The site on this DinB family protein poses a mixed chemical problem: a binder has to cover an exposed phenylalanine in a polar loop while accommodating neighbouring helices where acidic, basic and hydrophobic side chains lie close together.

Target sequence: MEQFNHISDELRRLIVNWEQKLKGLSEEVITKNKNSQFRNIKQIVGHMVDSASNNTHRVIHLQYQKSPINFPDYANLGINDKWLAIQNYNQKDWQELVQLWKHANLHFCHVIENIDPSKLRNIWIAATRQEISLKAMIEDFPRHFKLHLNEIDELIKVD

Starting minibinder, 82 residues: MRARMDLRPDMSALEILEQVARFLRDNRGFLEERNYRLIVRDVERMIRDGRKAGNFAIVLEEARTLARRLKEHVEEEARRRR

In silico complex, binder last:
Amino acid sequence: MEQFNHISDELRRLIVNWEQKLKGLSEEVITKNKNSQFRNIKQIVGHMVDSASNNTHRVIHLQYQKSPINFPDYANLGINDKWLAIQNYNQKDWQELVQLWKHANLHFCHVIENIDPSKLRNIWIAATRQEISLKAMIEDFPRHFKLHLNEIDELIKVD
Amino acid sequence: MRARMDLRPDMSALEILEQVARFLRDNRGFLEERNYRLIVRDVERMIRDGRKAGNFAIVLEEARTLARRLKEHVEEEARRRR
């Protein structure tokens, strides 16, 4: 139970702090500036929702299916663009999107706090053919999460 | 005639990033200065990360995504300017 509490505690602190920062952003700020992949803040936050949702489902599948598992990718091989287009985050109300982002990531925190430790070595085979354990996947999530927060921070500061 | 970006499924991340660097140089006029700088920074970071790790697989999907989005942007901008 306590194995990932450091990770979930860090994520929870970041979610609380960034919810306030995101809520205060204007429509101009969240749509105008784009990162190196030509995505605005609204799309980056939407991608983070997809990341939380897909990682939550994958954590669940890794605990009951026979290892190794195959699981649909939400980001690799151009699939991220398809997901963003279908999700249509740019047309979503910003405050609703921020709440979805908050609660999707809080639920991921809840799930990783309740992992069956006997399943930590179970393997997911990524679309890139890399074998990734449940443990390694969870340990890497904060890096990905913070990467996108840093992208958002840079887009806020570009006046 | 502008240089094409040939993104084959079997390309390494380094090969992709080298094509991106050439494509950026050849198509700079289709990019706002800020976006150009962000892309260059990310290309350089991915190359450094792959070399330090001794494993470019760690940046492969980021490199693919960047290359595809850059190609799409330049193609769209070129159509708008015709």

All structures, and all verdicts on whether a substitution helped, hurt or left binding alone, came from computation rather than measurement.

The first design put Leu38Phe and Asp42Pro into the binder's helix 2 and was predicted to weaken binding. Leu38 had rested against target Asn35 and Ser36, and Asp42 had hydrogen-bonded to that serine. No reliable binding pose emerged, but proline cannot make that bond and tends to disrupt helices, which may explain the loss.

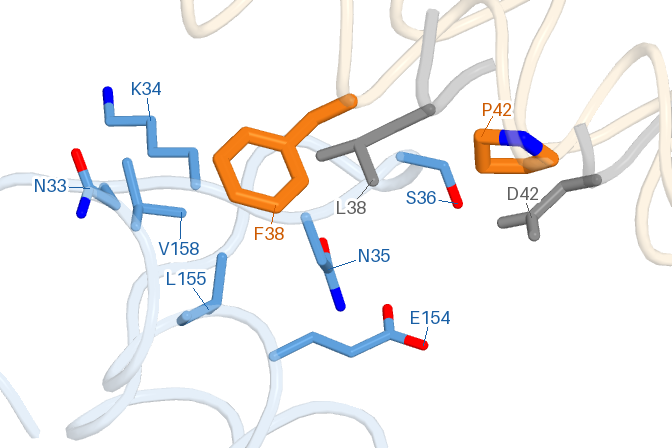
Leu38Phe and Asp42Pro near target Asn35, Ser36 and Glu154, with old side chains gray, new ones orange and target residues blue. In every panel, a dashed line is a polar contact in that particular model; the text goes by what most predictions agree on, which may be fewer bonds.

Arg34Leu, Arg41Tyr and Glu61Arg, again made on the starting design, gave an expected weaker binder that could not be placed with confidence. In helix 2, Arg34 had touched target Val158 and Arg41 had formed a salt bridge with target Glu154. In helix 3, Glu61 had met target Asn76, Thr128 and the Leu77 backbone. Losing the salt bridge was one plausible cost.

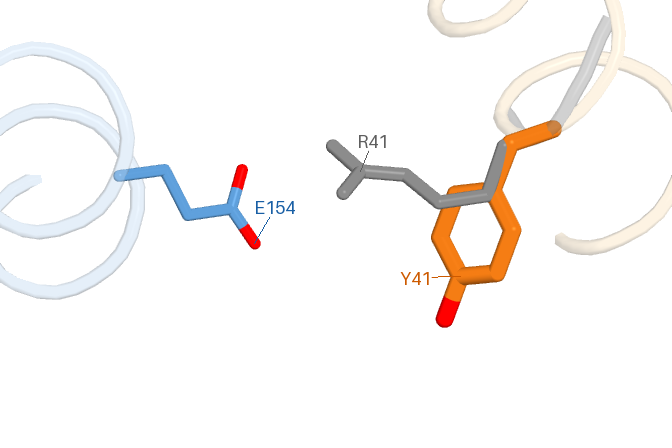
Arg41Tyr beside target Glu154, overlaid on the earlier pose.

Combining Arg34Trp, Leu38Arg and Glu61Gln was also predicted to weaken binding. The pose was uncertain, so it is only an inference that charged arginine was a poor replacement for leucine against target Asn35 and Ser36.

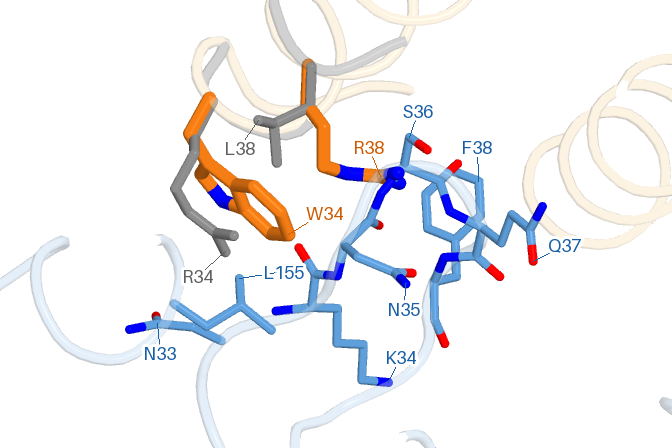
Arg34Trp and Leu38Arg on the earlier pose, near the target loop from Asn33 to Phe38.

With Arg34Thr, Glu61Arg and Glu72Gln, the expected result was a weaker binder. Glu72, in helix 3, had sat close to the like-charged target Asp81, so neutralizing it could have eased repulsion. Any such benefit was apparently outweighed, though there was no dependable structure to show how.

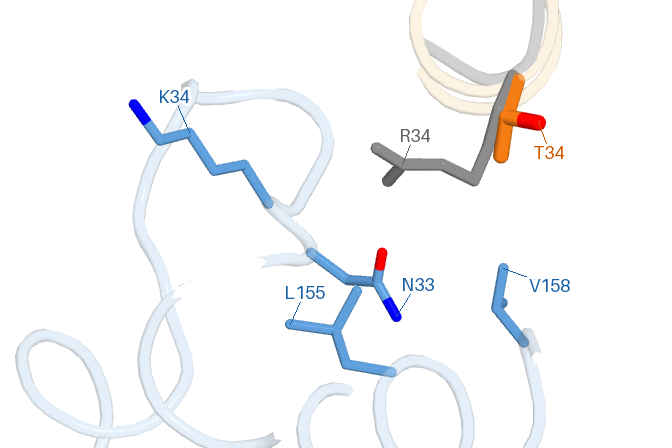
Arg34Thr on the earlier pose, near target Lys34, Leu155 and Val158.

Arg34Ser with Glu61Tyr left predicted binding about the same, and the starting design remained the current lead. Serine still touched target Val158, while tyrosine lay against target Asn76 and Leu77 and kept the hydrogen bond to the Leu77 backbone. Binder Arg69 traded its bonds to the backbone of target Gln37 and Phe38 for one to Asn80. Neither original side chain therefore seemed essential.

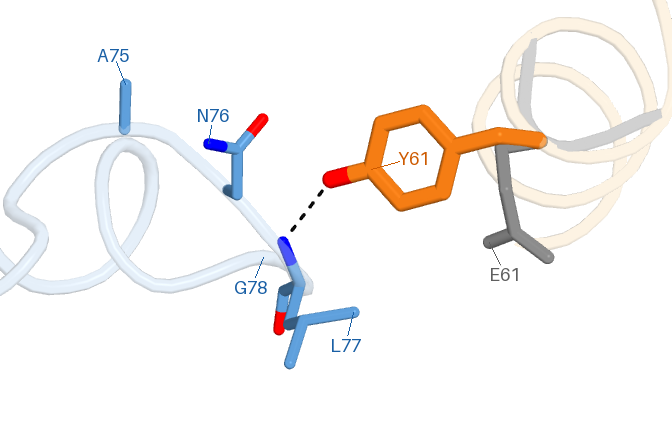
Glu61Tyr beside target Asn76 and Leu77, with the old binder overlaid on the new pose.

A design carrying Asp42Ile, Glu62Ile and Leu70Ile was expected to be a weaker binder. Asp42 had bonded to target Ser36, while in helix 3 Glu62 had grazed target Gln37 and Leu70 had helped cover target Phe38. Its placement was unresolved, but isoleucine offers serine no side-chain hydrogen bond, and its branching might fit the ring less well.

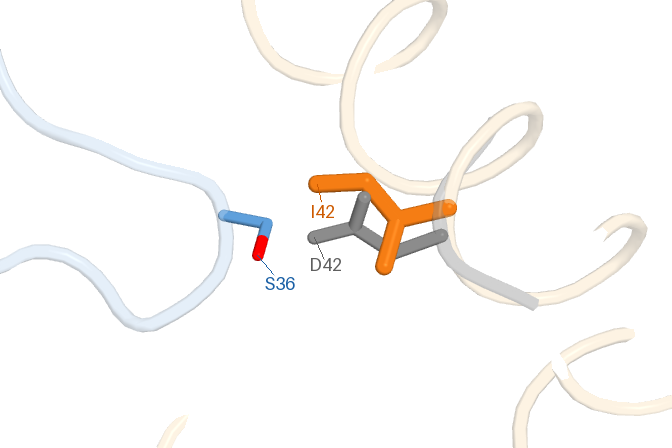
Asp42Ile opposite target Ser36, overlaid on the earlier pose.

Predicted binding weakened with Arg41Lys and Arg68Asn. Both arginines had made salt bridges, Arg41 to target Glu154 and Arg68, from helix 3, to target Asp81. Lysine keeps the charge whereas asparagine loses both charge and reach, making position 68 the likelier cause, although no trustworthy pose supported this.

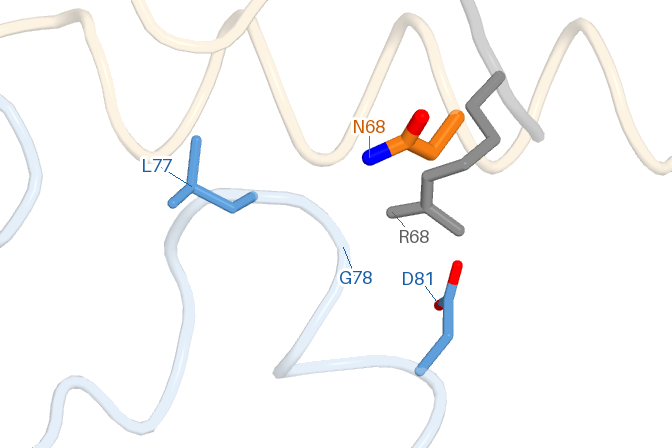
Arg68Asn near target Leu77, Gly78 and Asp81.

The helix 3 pair Arg69Gln and Leu70Val was likewise predicted to weaken binding. Arg69 had tied the backbone of target Gln37 and Phe38 to a salt bridge with Asp81, despite nearby target Arg39. The complex was poorly defined, but glutamine would forfeit the salt bridge, and valine might fall short of the Phe38 ring.

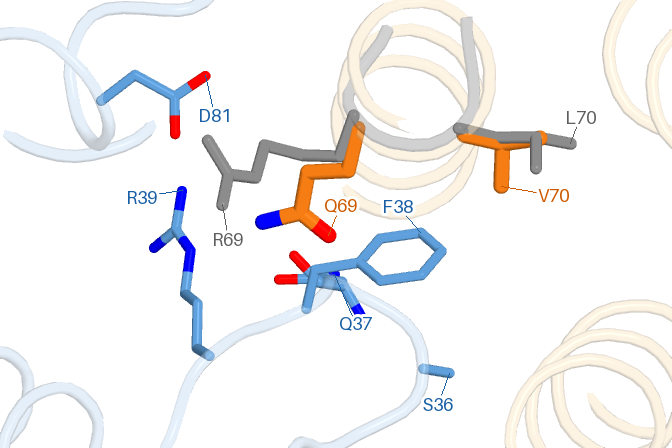
Arg69Gln and Leu70Val on the earlier pose, near target Gln37, Phe38 and Asp81.

Ile39Val and Ala57Pro were predicted to strengthen binding, and this design became the current lead. Valine, in helix 2, kept isoleucine's contacts with target Ser36 and Phe38. Position 57, early in helix 3, had no persistent target contact before or after. Binder Arg34 left target Val158 for the backbone of Leu155 and Lys157. The contacts did not clearly explain the gain, which may reflect a subtle reseating of the helices.

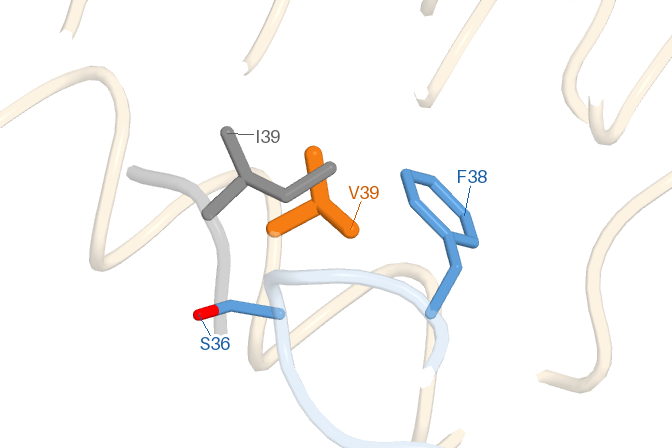
Ile39Val beside target Ser36 and Phe38.

On that lead, Val39Phe with Thr65Ser gave an expected much weaker binder with no settled pose. Thr65, in helix 3, had only brushed target Gln37, whereas Val39 sat directly against target Ser36 and Phe38. A space that accepted isoleucine and valine may have been too tight for an aromatic ring.

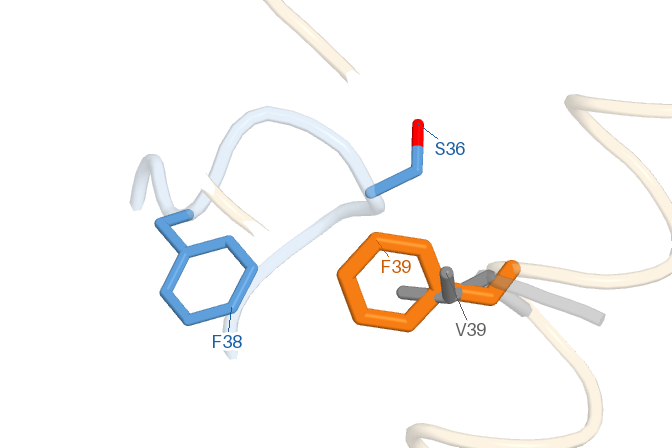
Val39Phe beside target Ser36 and Phe38.

Arg41Val, Arg69Asn and His73Thr together were predicted to weaken binding greatly. They removed the charges that paired with target Glu154 and Asp81, along with the helix 3 histidine that lay on target Phe38. No credible arrangement was found, and any of these losses could have contributed.

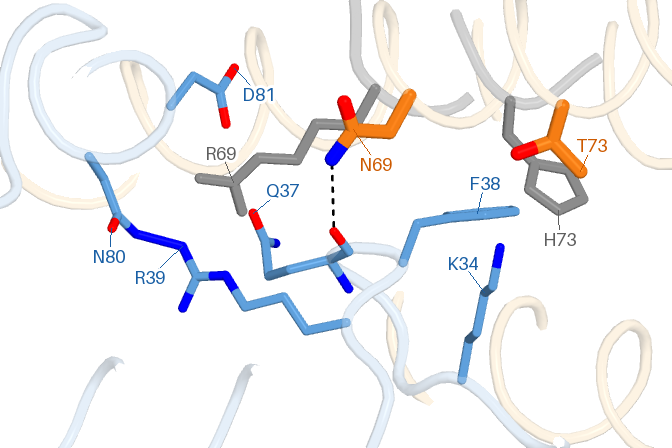
Arg69Asn and His73Thr near target Gln37, Phe38, Arg39 and Asp81.

Pro9Leu and Ile58Phe produced an expected much stronger binder, and both were carried forward. Neither position had held a steady contact. Now the pose shifted, with Leu9 reaching from a loop to target Leu77 and Ala127, and Phe58, in helix 3, lying across target Ile132, Ala136 and Asp140. Binder Pro57 also met target Gln130. Burying more nonpolar surface probably outweighed a new approach of binder Asp42 to the like-charged target Glu151, though the two substitutions' shares could not be separated.

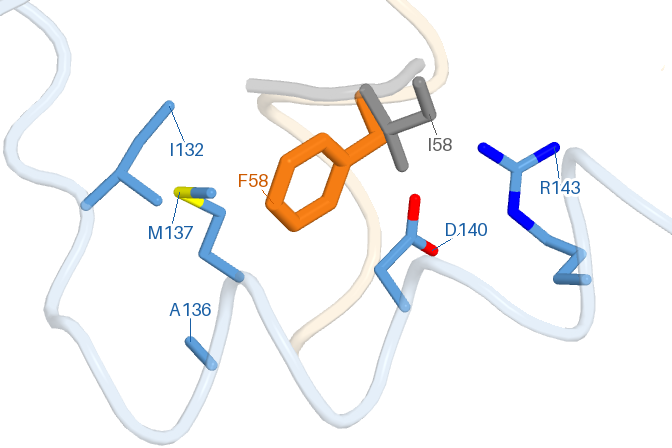
Ile58Phe near target Ile132, Ala136, Met137 and Asp140, with the old binder overlaid on the new pose.

Adding Asn35Ala and Glu61Asp was predicted to weaken binding. The binder's Asn35, in helix 2, had bonded to the backbone of target Lys34 and Asn35 and leaned on Phe38, whereas alanine scarcely reached the ring. Asp61 gained a bond to target Asn76 but stayed near the like-charged Asp73, and binder Arg64 lost its bond to the Asn76 backbone. The lost backbone bonds plausibly cost more than the new bond returned.

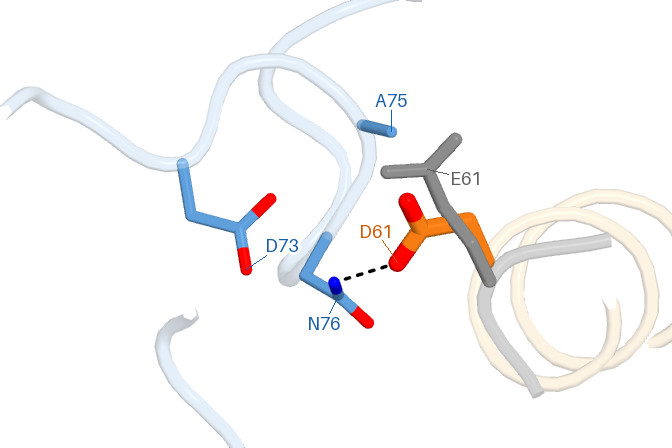
Glu61Asp near target Asp73, Ala75 and Asn76.

Asn55Met, Phe56Glu and Arg81Gln, all in helix 3, were expected to make a far weaker binder. Asn55 had made only glancing contact with target Asp140, and the others had no lasting partner on the target. The design lacked a reliable pose, and the contacts did not explain the drop.

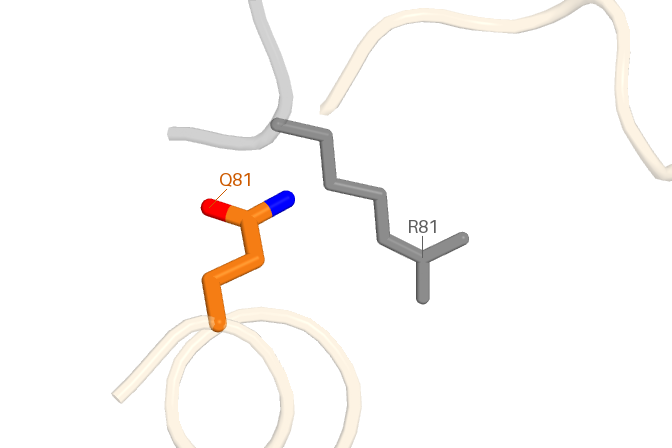
Arg81Gln on the earlier pose, with no target residue close enough to draw.

Binding was predicted to weaken with Asn35Gln and Phe58Leu. Glutamine retained target Phe38 and the bond to the target's Asn35 backbone, but lost the bond to Lys34. Leu58 met target Arg143 and His144 instead of the Ile132 and Ala136 patch, and binder Pro57 and Leu60 lost target Gln130. This suggested that the larger ring helped seat this end of helix 3.

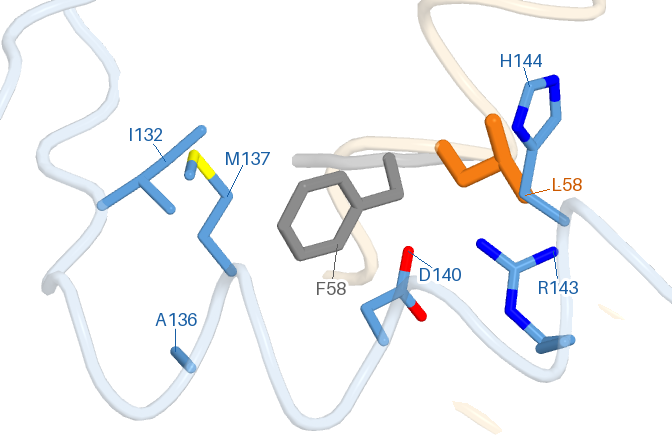
Phe58Leu among target Ile132, Ala136, Arg143 and His144.

The design with Arg41Lys, Asp49Glu and Phe56Glu was expected to be a stronger binder and became the current lead. Lys41 preserved the salt bridge to target Glu154. In helix 2, Asp49 had lacked a steady partner, but the longer glutamate reached target Arg143, a plausible source of the gain. Glu56 only skimmed target Gln130, while binder Arg45 and Phe58 added packing with target Leu147 and Met137, respectively. Arg41Lys and Phe56Glu had each appeared in a losing design, so those losses may have come from the accompanying substitutions or the different background.

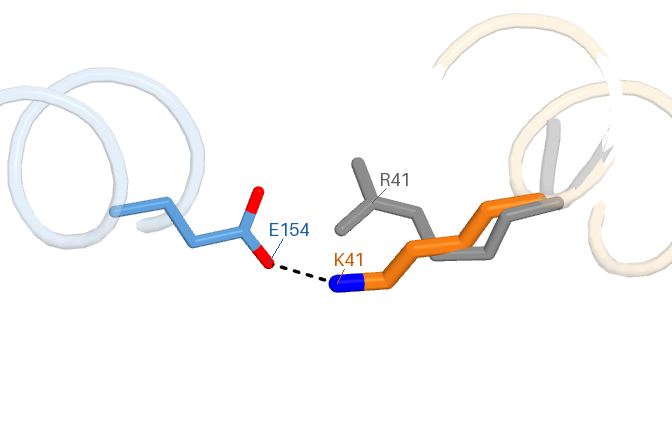
Arg41Lys opposite target Glu154.

Lys41Pro with Glu61Ile was predicted to weaken binding sharply. Proline gave up the salt bridge to target Glu154 and may have distorted helix 2, where Arg34 lost its bond to the target's Lys34 backbone and Arg45 left target Leu147. Where Glu61 had packed against target Ala75, isoleucine made only faint contact with it and Asn76.

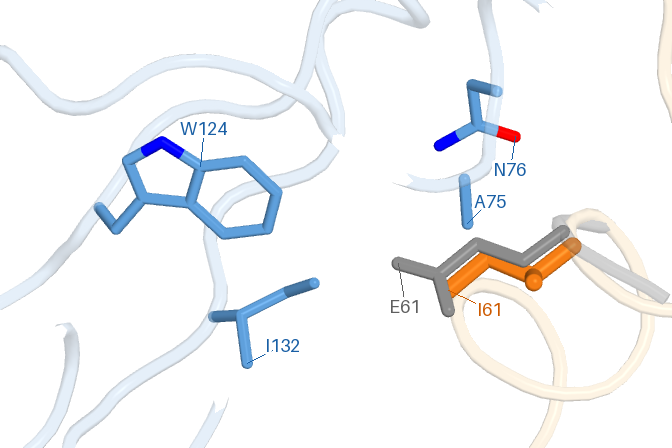
Glu61Ile near target Ala75, Asn76, Trp124 and Ile132.

The best design overall carried Pro9Leu, Ile39Val, Arg41Lys, Asp49Glu, Phe56Glu, Ala57Pro and Ile58Phe, and was expected to be a far stronger binder than the start.

Its sequence: MRARMDLRLDMSALEILEQVARFLRDNRGFLEERNYRLVVKDVERMIREGRKAGNEPFVLEEARTLARRLKEHVEEEARRRR

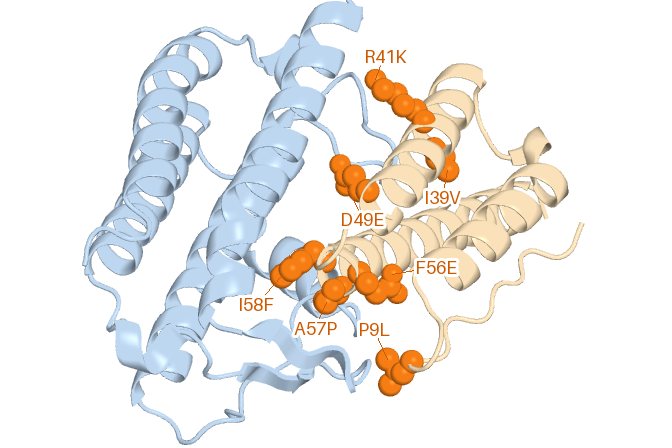
The final complex, with the target pale blue, the binder pale orange and substituted side chains as orange spheres.

The predictions favored a binder that surrounded the target's Ser36 to Phe38 loop with moderately sized side chains (Leu31, Leu38, Val39, Leu70 and His73) and offered it polar partners in Asn35, Asp42 and Arg69. They also favored extending the nonpolar contact, with an aromatic ring at binder position 58 over target Ile132, Ala136 and Met137, together with leucine at position 9 against target Leu77 and Ala127. Around these patches, the preferred charges were complementary: lysine or arginine at 41 for target Glu154, arginines at 68 and 69 for target Asp81, and glutamate at 49 for target Arg143.

The predictions disfavored designs with proline inside helix 2, a bulky ring at position 39, or side chains that gave up those salt bridges and loop hydrogen bonds. Because substitutions always came in groups, each preference at a single position remains an inference.